User: The target is an antibiotic biosynthesis monooxygenase from Burkholderiales, and the binder is a nanobody.

Target sequence: MPNASASDPAAPVFRVDKFVVPAEALPEVIAQIKRVHTILEKVPGCLRRRVLSQTGGAGEFNVINYIEWASADAIAAAVQLVQQQFEHEGFDPAAFMKQLGVRADMGFYSEV

Starting design: QVQLVESGGGSVQAGGSLRLSCAASGRTISDLVFAWFRQAPGKERENVAVILTAFGITYYAESVKGRFTISRDNAKNTVYLQMNSLKPEDTAVYYCAAALDMGYSWNFDRGYDYWGQGTQVTVSS

A model of the two together, with the target as the first chain:
């Protein structure tokens, strides 16, 4: 039997970033995620954006960035815009997270 | 632990082509973001191209757009940089870089955890 494609470029894609954020860094990290969401709301195909705070459970991740994309093509446009803005500001997300002691688990998901 | 080995560098006349390879070991490339960087003598290292391997989404520096193509072969666990219409200003050491985790800082070398040793590309006029 032929295998299905690993991904359908027209299928919805979900970006889920999970963070371990020290308590003193929470306001600054959440504010930065929301700044990125402001950029993303201008991108056609960015369907939904959520910043989530842990309210229960034993998991170590206390902040989640959640983004729904209509397709992989929409993500490409977003990458251009976000990278251009970060370059203009001299903002380095990796340095930001390191300075604040943030650990991250970032990924793309498809509905099954 | 990811290790990256570049190959395919060399000398070529202006207008020529080269293909660089970056063989990865220790992790499936679909888990990684890859980039090519280059550093010319006396200049700062600069991003050339990025690929989010899971979706094949690419980004290119303006100076190479339309001439260079980044791609991957999951079966060989390898990322490529096809360089066409080469110019003397493309002369540099080219580095492959990879990251597990990078919230949109893909064009900054600080955002990459793993680096190859570099391969020299020389383009003569």
């Amino acid at each position: 039997m032929p295998n299905a494609s690993a991904s359908d470029p027209a299928a919805p894609v979900f970006r889920v970033d999970k963070f371990v954020v020290p308590a003193e860094a929470l306001p600054e990290v959440i504010a930065q995620i929301k700044r990125v969401h402001t950029i993303l709301e201008k991108v056609p195909g960015c369907l939904r954006r959520r910043v989530l705070s842990q309210t229960g459970g034993a998991g170590e991740f206390n902040v989640i960035n959640y983004i729904e994309w209509a397709s992989a093509d929409a993500i490409a446009a977003a990458v251009q815009l976000v990278q251009q803005q970060f370059e203009h500001e001299g903002f380095d997300p990796a340095a930001f997270m390191k300075q604040l002691g943030v650990r991250a688990d970032m990924g793309f998901y498809s509905e099954v | 632990q990811v290790q990256l080995v570049e190959s395919g560098g060399g000398s070529v006349q202006a207008g020529g082509s080269l293909r660089l390879s970056c063989a990865a070991s220790g992790r499936t490339i679909s888990d990684l973001v890859f980039a090519w960087f280059r550093q010319a003598p006396g200049k700062e290292r600069e991003n050339v191209a990025v690929i989010l391997t899971a979706f094949g989404i690419t980004y290119y520096a303006e100076s190479v757009k339309g001439r260079f193509t980044i791609s991957r072969d999951n079966a060989k666990n390898t990322v490529y940089l096809q360089m066409n219409s080469l110019k003397p200003e493309d002369t540099a050491v080219y580095y492959c870089a990879a990251a597990l985790d990078m919230g949109y800082s893909w064009n900054f070398d600080r955002g990459y955890d793993y680096w190859g040793q570099g391969t020299q590309v020389t383009v003569s006029s």

How does this design sit on the target?

Reply: It uses two loops, numbered here sequentially along the chain. In CDR2, Leu52 and Phe55 rest on target Phe108, while Ile57 and Tyr59 lie along the target helix spanning Ala72 to Gln80. In CDR3, Tyr104 and Trp106 cover target Val79, Val82 and Phe86, Asn107 hydrogen-bonds to target Glu87, and Arg110 forms a salt bridge with target Asp92.

All structures and outcomes here are computed, with binding judged by a predicted score rather than by experiment. Each step is compared with the reference, the best design so far.

User: What does L52F+S105L+N107G do, across CDR2 and CDR3?

Reply: It scores below the starting design, which remains the reference. No reliable pose emerges. Glycine cannot make Asn107's side-chain hydrogen bond to target Glu87, and the other two changes add bulk, so any of them could be responsible.

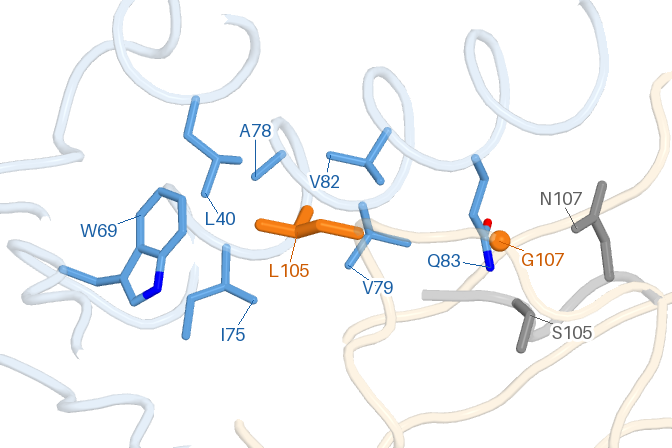
S105L and N107G laid onto the earlier pose near target Val79, Val82 and Gln83, with old side chains gray, new ones orange and target residues blue. In every panel, a dashed line is a polar contact in that particular model; only those that persist from model to model count as bonds in the text.

User: And N107H+F108Q, in CDR3?

Reply: That is a predicted loss, so it is dropped. Both original residues touch target Glu87, one by hydrogen bonding and one by packing. Replacing them together may loosen that anchor, but the variant's placement is too uncertain to tell.

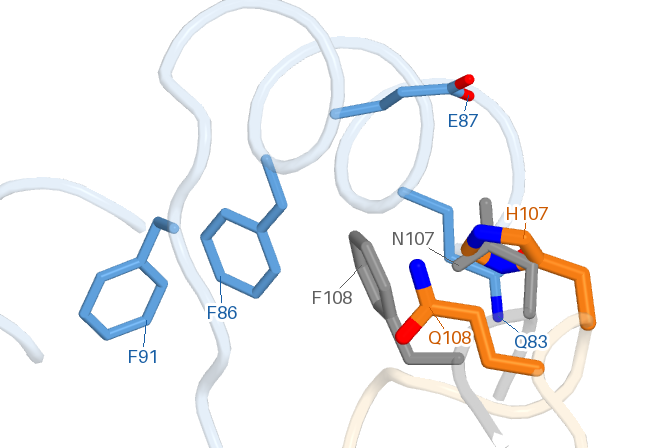
N107H and F108Q with target Gln83, Phe86, Glu87 and Phe91.

User: How does S30N+Y59F+R110S fare, with a change in each CDR?

Reply: It is superior by the score and becomes the reference. Where Tyr59 touches only target Gln80, Phe59 also reaches Ala76 and Val79, a greasy patch that plausibly suits a ring without a hydroxyl. Ser110 replaces the salt bridge to target Asp92 with a hydrogen bond. Position 30 has no consistent contact either way, and the credit cannot be divided.

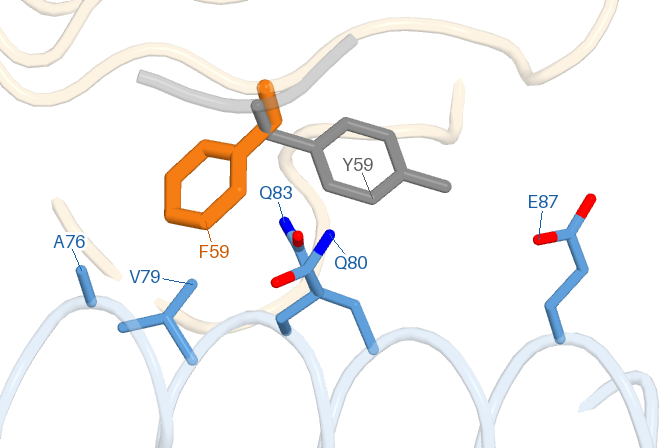
Y59F beside target Ala76, Val79 and Gln80.

User: What about A54V+M102F, in CDR2 and CDR3?

Reply: The pair is predicted to be beneficial and is carried forward. Met102 only grazes target Met106, whereas Phe102 makes a backbone hydrogen bond to target Arg15. The ring may help by positioning the loop. Position 54 stays clear of the target, though it could act indirectly.

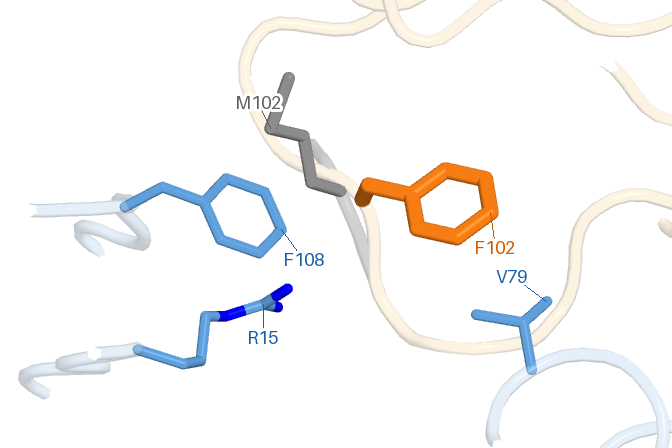
M102F with target Arg15, Val79 and Phe108.

User: What comes of D101Y+S110V, both in CDR3?

Reply: A large predicted loss, leaving the reference unchanged. In the reference, Asp101 leans on target Met106, and Ser110 hydrogen-bonds to target Asp92 and, through the backbone, Lys98. Valine has no hydroxyl to offer and tyrosine needs more room, but without a dependable pose these remain guesses.

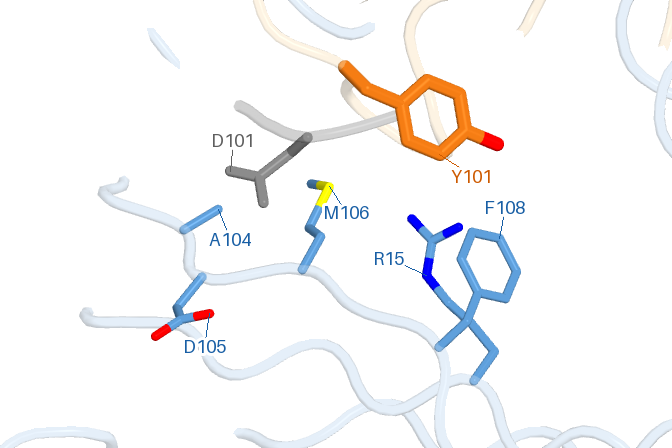
D101Y near target Arg15, Asp105 and Met106.

User: How about F59L+G103E, in CDR2 and CDR3?

Reply: This scores below the reference and is set aside. Leu59 keeps target Val79 but loses Gln80, covering less helix than the ring. Glu103 presses on target Met106, which glycine only brushes, perhaps at the cost of putting a charge against a nonpolar side chain.

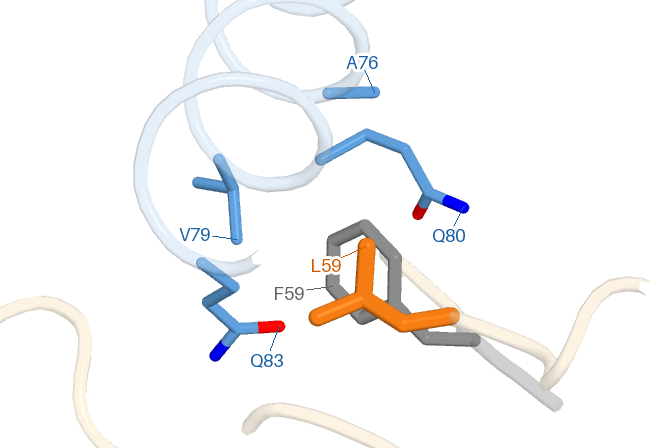
F59L with target Ala76, Val79 and Gln80.

User: What happens with W106Y+F108Q, in CDR3?

Reply: It brings a predicted gain and is adopted. Tyr106 keeps tryptophan's contact with target Val79 and adds a backbone hydrogen bond to Gln83. Gln108 hydrogen-bonds to the backbone of target Phe91, where phenylalanine could only pack. Nearby, binder Gly103 bonds to target Arg15, and Tyr104 trades target Val79 and Val82 for hydrogen bonds to Asp17 and Asn65. F108Q also appears in the lower-scoring pair with N107H, so its company seems to matter.

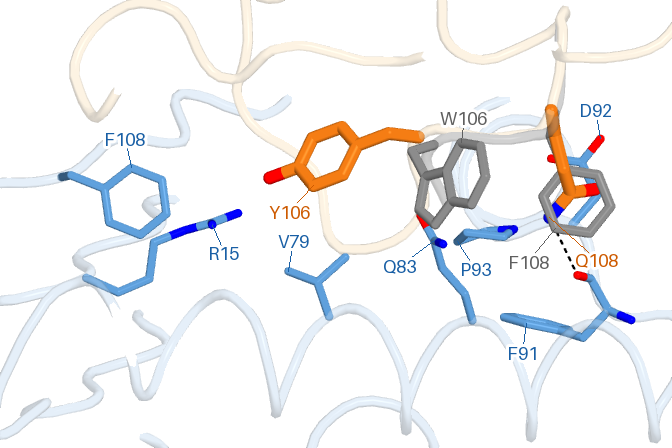
W106Y and F108Q with target Val79, Gln83, Phe91 and Asp92.

User: Staying in CDR3, what does F102V+S110W give?

Reply: It scores far below the reference and is discarded. Val102 loses the phenylalanine's contacts with target Arg15 and Phe108. Trp110 spreads over target Asp92, Pro93 and Ala94 but gives up serine's hydrogen bond. The new bonds from binder Gly103 and Tyr104 also vanish, suggesting that the extra packing is a poor exchange.

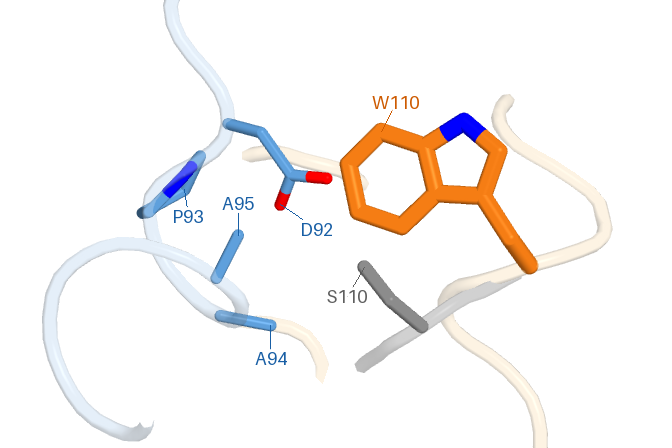
S110W against target Asp92, Pro93 and Ala94.

User: And Y104H+S105D, in the middle of that loop?

Reply: It is far inferior by the score and is not kept. No trustworthy pose is found. Histidine is probably too short to reproduce Tyr104's contacts, and aspartate brings a charge where Ser105 nestles against target Phe86 and Pro93.

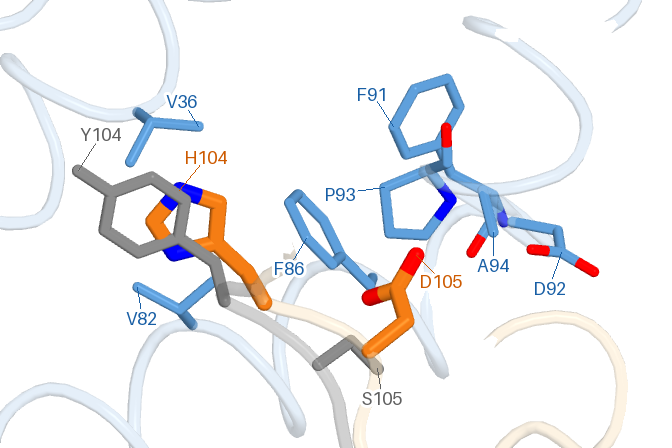
Y104H and S105D laid onto the earlier pose near target Val36, Phe86 and Pro93.

User: What does F102K+Q108F do there?

Reply: It is predicted to be deleterious, so the reference stands. Lys102 loses target Arg15 and Phe108 and just skims Met106; its positive charge may be unwelcome near the arginine. The restored binder Phe108 packs on target Phe86, Phe91 and Asp92 but lacks glutamine's hydrogen bond. The pose also shifts, and CDR2 slips off target Ala72 and Ala76.

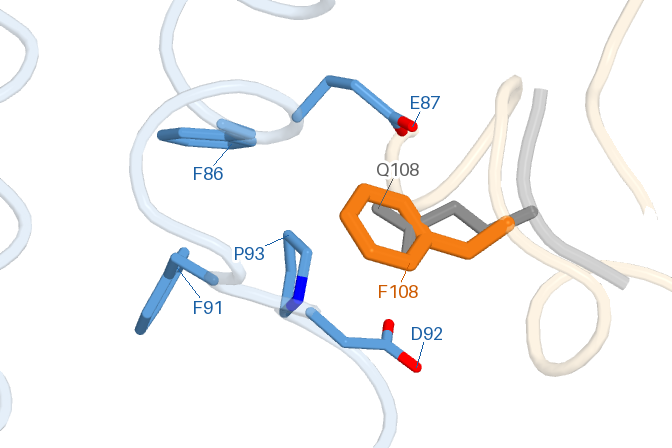
Q108F with target Phe86, Phe91 and Asp92.

User: How does another CDR3 pair, Y104F+S110P, compare?

Reply: The predicted loss is large, and neither change is retained. Phe104 packs on target Val79, Val82 and Phe86 but cannot hydrogen-bond to Asp17 or Asn65. Pro110 loses the bond to target Asp92 and constrains the backbone. Both remove a hydroxyl, and either could account for the drop.

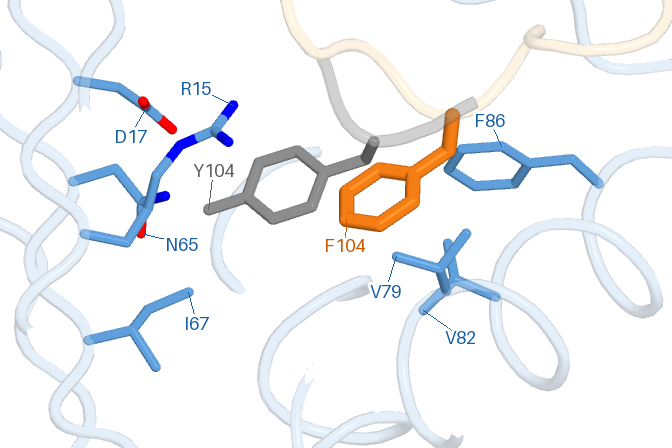
Y104F with target Asp17, Asn65, Val79, Val82 and Phe86.

User: What about F59I+D101T+S105H, spanning CDR2 and CDR3?

Reply: This falls far below the reference in score and is rejected. Ile59 holds only target Gln80, losing Ala76 and Val79, while His105 keeps target Pro93 but loses Phe86. Thr101 still touches target Met106 and removes a negative charge near target Asp105. Any relief seems outweighed, as the pose moves and Tyr104's hydrogen bonds break.

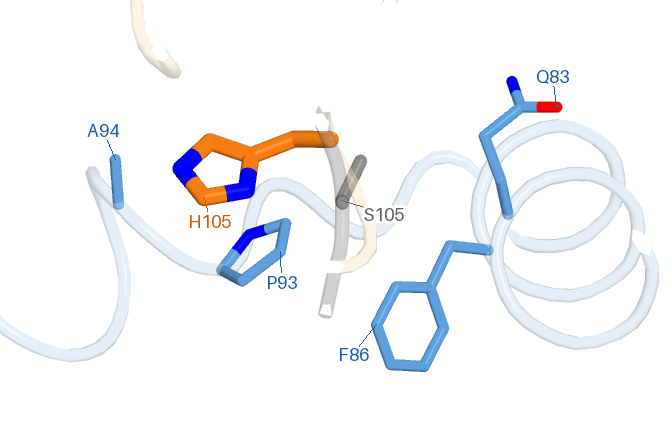
S105H with target Gln83, Phe86 and Pro93.

User: And three CDR3 neighbours, D101L+F102Q+G103W?

Reply: They are predicted to be neutral, and the reference stays. Leu101 extends from target Met106 to Gly107 and Phe108. Gln102 keeps the backbone bond to target Arg15 but loses the ring's packing. Trp103 gives up glycine's bond to that arginine and enters a largely hydrophobic pocket including target Phe19, Ile33, Phe96 and Met97. There appears to be room, but the added packing may only offset what is lost.

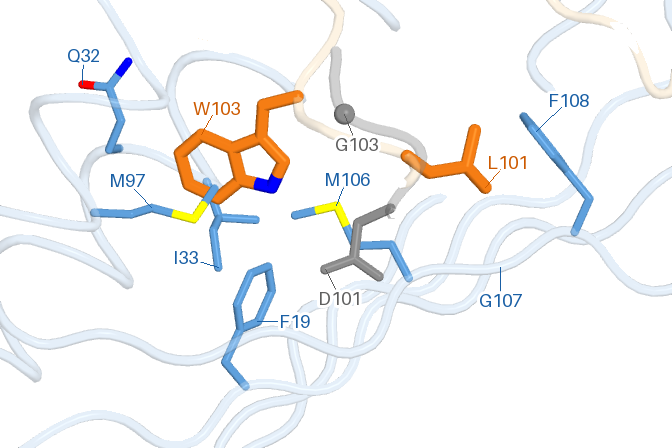
G103W and D101L with target Phe19, Ile33, Met97, Met106 and Phe108.

User: What follows from S105E+Y106M, further along CDR3?

Reply: The variant is inferior by the score and goes no further. Glu105 leaves target Phe86 for Pro93 and Ala94, neither of which can balance its charge. Met106 of the binder touches target Val79 and Gln83 without the backbone bond seen with tyrosine. The hydrogen bonds of Gly103 and Tyr104 go too, hinting that the loop settles differently.

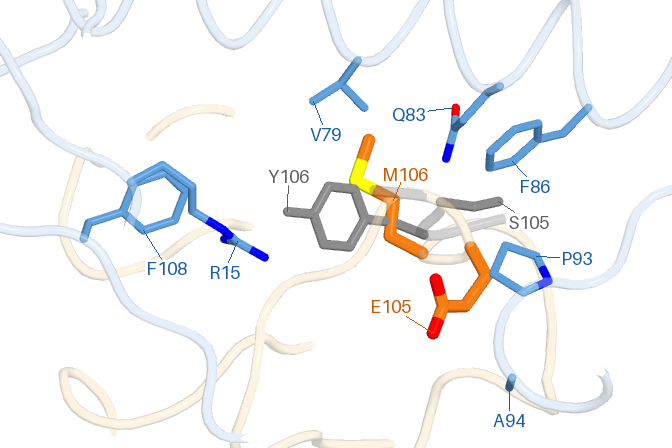
S105E and Y106M with target Val79, Gln83, Pro93 and Ala94.

User: How does S110A+G111I do, late in CDR3?

Reply: It scores below the reference, which holds. Ala110 cannot make serine's hydrogen bond to target Asp92, and Ile111, like glycine, scarcely reaches target Ala94. A polar contact is apparently surrendered with little in return.

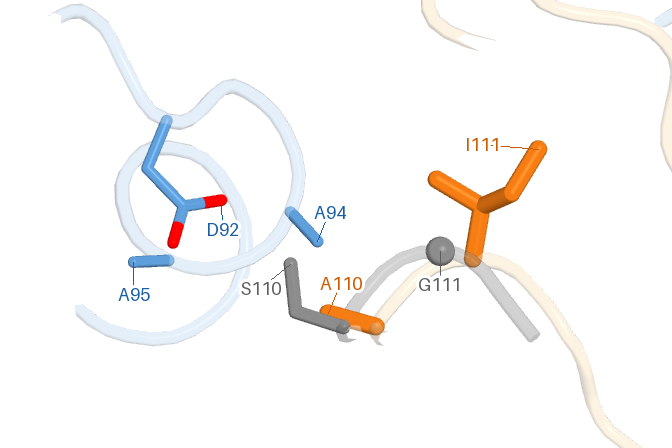
S110A and G111I near target Asp92, Ala94 and Ala95.

User: What is the effect of F59L+Y104V, one in each binding loop?

Reply: It is predicted to be strongly deleterious and is dropped. Leu59 loses target Ala76. Val104 touches only target Pro93, abandoning tyrosine's partners Asp17, Asn65 and Phe86, and binder Phe102 loses target Arg15 and Phe108. Shrinking both aromatic residues probably leaves the interface underfilled.

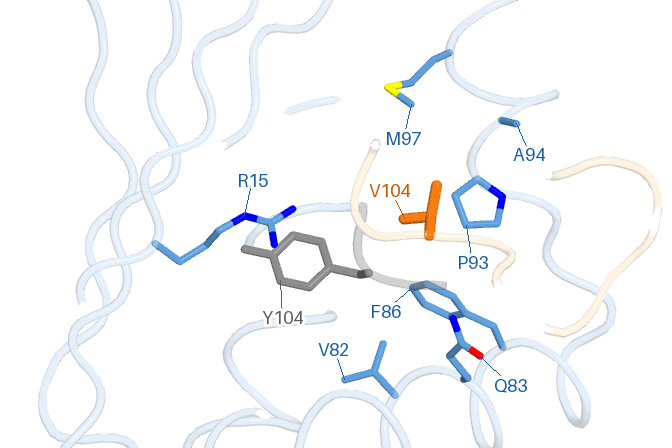
Y104V with target Val82, Phe86 and Pro93.

User: And F34M+F55L, in CDR1 and CDR2?

Reply: This scores above the reference and replaces it. Position 34 has no stable contact before or after. Leu55 keeps target Phe108 but releases Val13, Ala72 and Ile75. In CDR3, Asp101 gains a salt bridge to target Arg15 as the backbone bonds from Phe102 and Gly103 disappear, and Tyr104 packs on target Val36 and Val79. That rearrangement may help, but the local contacts do not explain the gain.

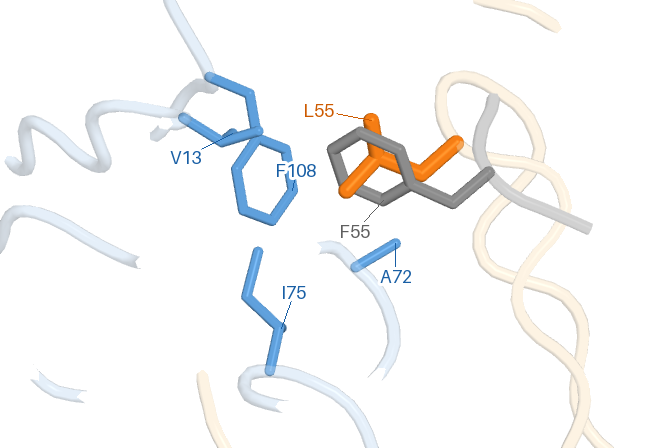
F55L with target Val13, Ala72, Ile75 and Phe108.

User: What does F59M+G103I do, in CDR2 and CDR3?

Reply: It gives a predicted loss and is not adopted. Met59 retains only target Val79, losing Ala76 and Gln80. Ile103 packs on target Pro93, Ala94 and Met106, going beyond glycine's light touch, but Asp101's salt bridge and Ser110's backbone bond to target Lys98 are lost. The added bulk may displace the loop.

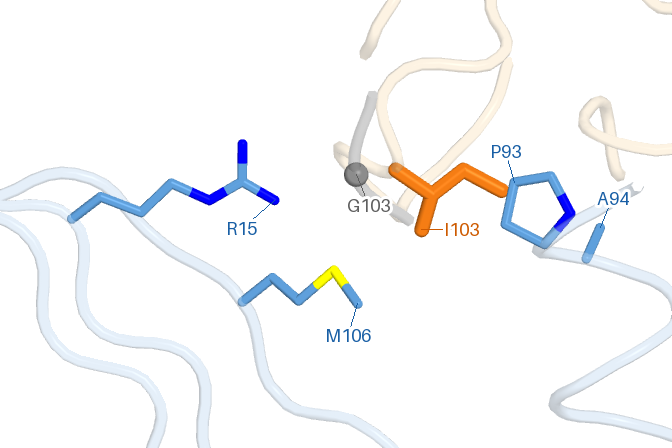
G103I with target Arg15, Pro93, Ala94 and Met106.

User: How about A99R+L100R+N107H, in CDR3?

Reply: It is inferior by the score, so the reference is unchanged. His107 preserves asparagine's contact with target Gln83 and hydrogen bond to Glu87. Positions 99 and 100 make no lasting target contact in either form, yet the binder's bonds from Asp101 to target Arg15 and from Ser110 to target Lys98 disappear. The arginines might disturb the loop's base or repel those positive residues.

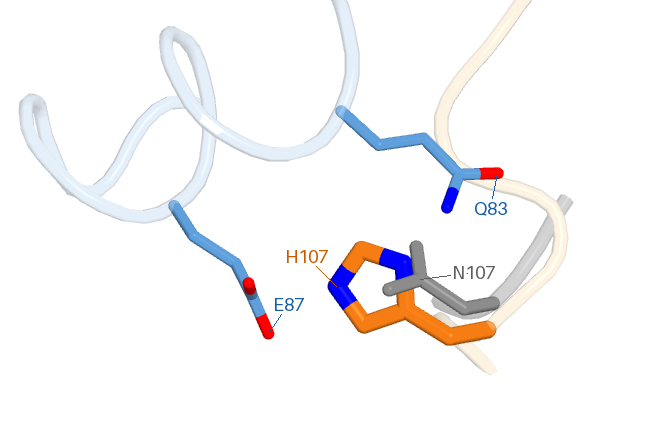
N107H with target Gln83 and Glu87.

User: Which design is best overall?

Reply: The one reached with F34M+F55L. It carries S30N+F34M+A54V+F55L+Y59F+M102F+W106Y+F108Q+R110S, scores far above the start and has a confidently predicted interface.

Final design: QVQLVESGGGSVQAGGSLRLSCAASGRTINDLVMAWFRQAPGKERENVAVILTVLGITFYAESVKGRFTISRDNAKNTVYLQMNSLKPEDTAVYYCAAALDFGYSYNQDSGYDYWGQGTQVTVSS

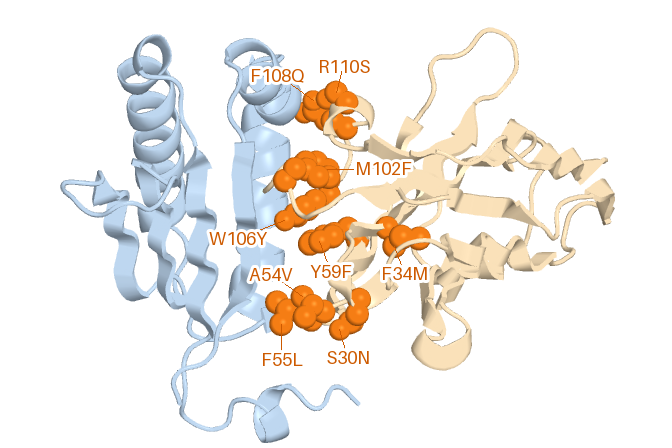
The whole final complex, with the target pale blue, the binder pale orange and side chains that differ from the start as orange spheres.

User: What does this target want from a binder?

Reply: The predictions favor a hydrophobic core with polar anchors around it, though every step combines changes, so individual preferences are inferences. In CDR2, Leu55 meets target Phe108, and Ile57 and Phe59 cover the helix from target Ala72 to Gln80. In CDR3, they favor aromatic Tyr104 against target Val36, Val79 and Val82, Tyr106 against Val79, and a small Ser105 beside target Pro93.

Around that core, the favored design pairs Asp101 with target Arg15, Asn107 with target Glu87, Gln108 with the backbone of target Phe91, Ser110 with target Asp92 and Lys98, and Asp113 with target Lys98.

The predictions weigh against aliphatic replacements for Phe59, replacing Tyr104, larger or acidic residues at 105, nonpolar residues at 110, and arginines at 99 and 100 together. Added bulk at 103 breaks even at best, so a larger contact area alone is no guide to a better score.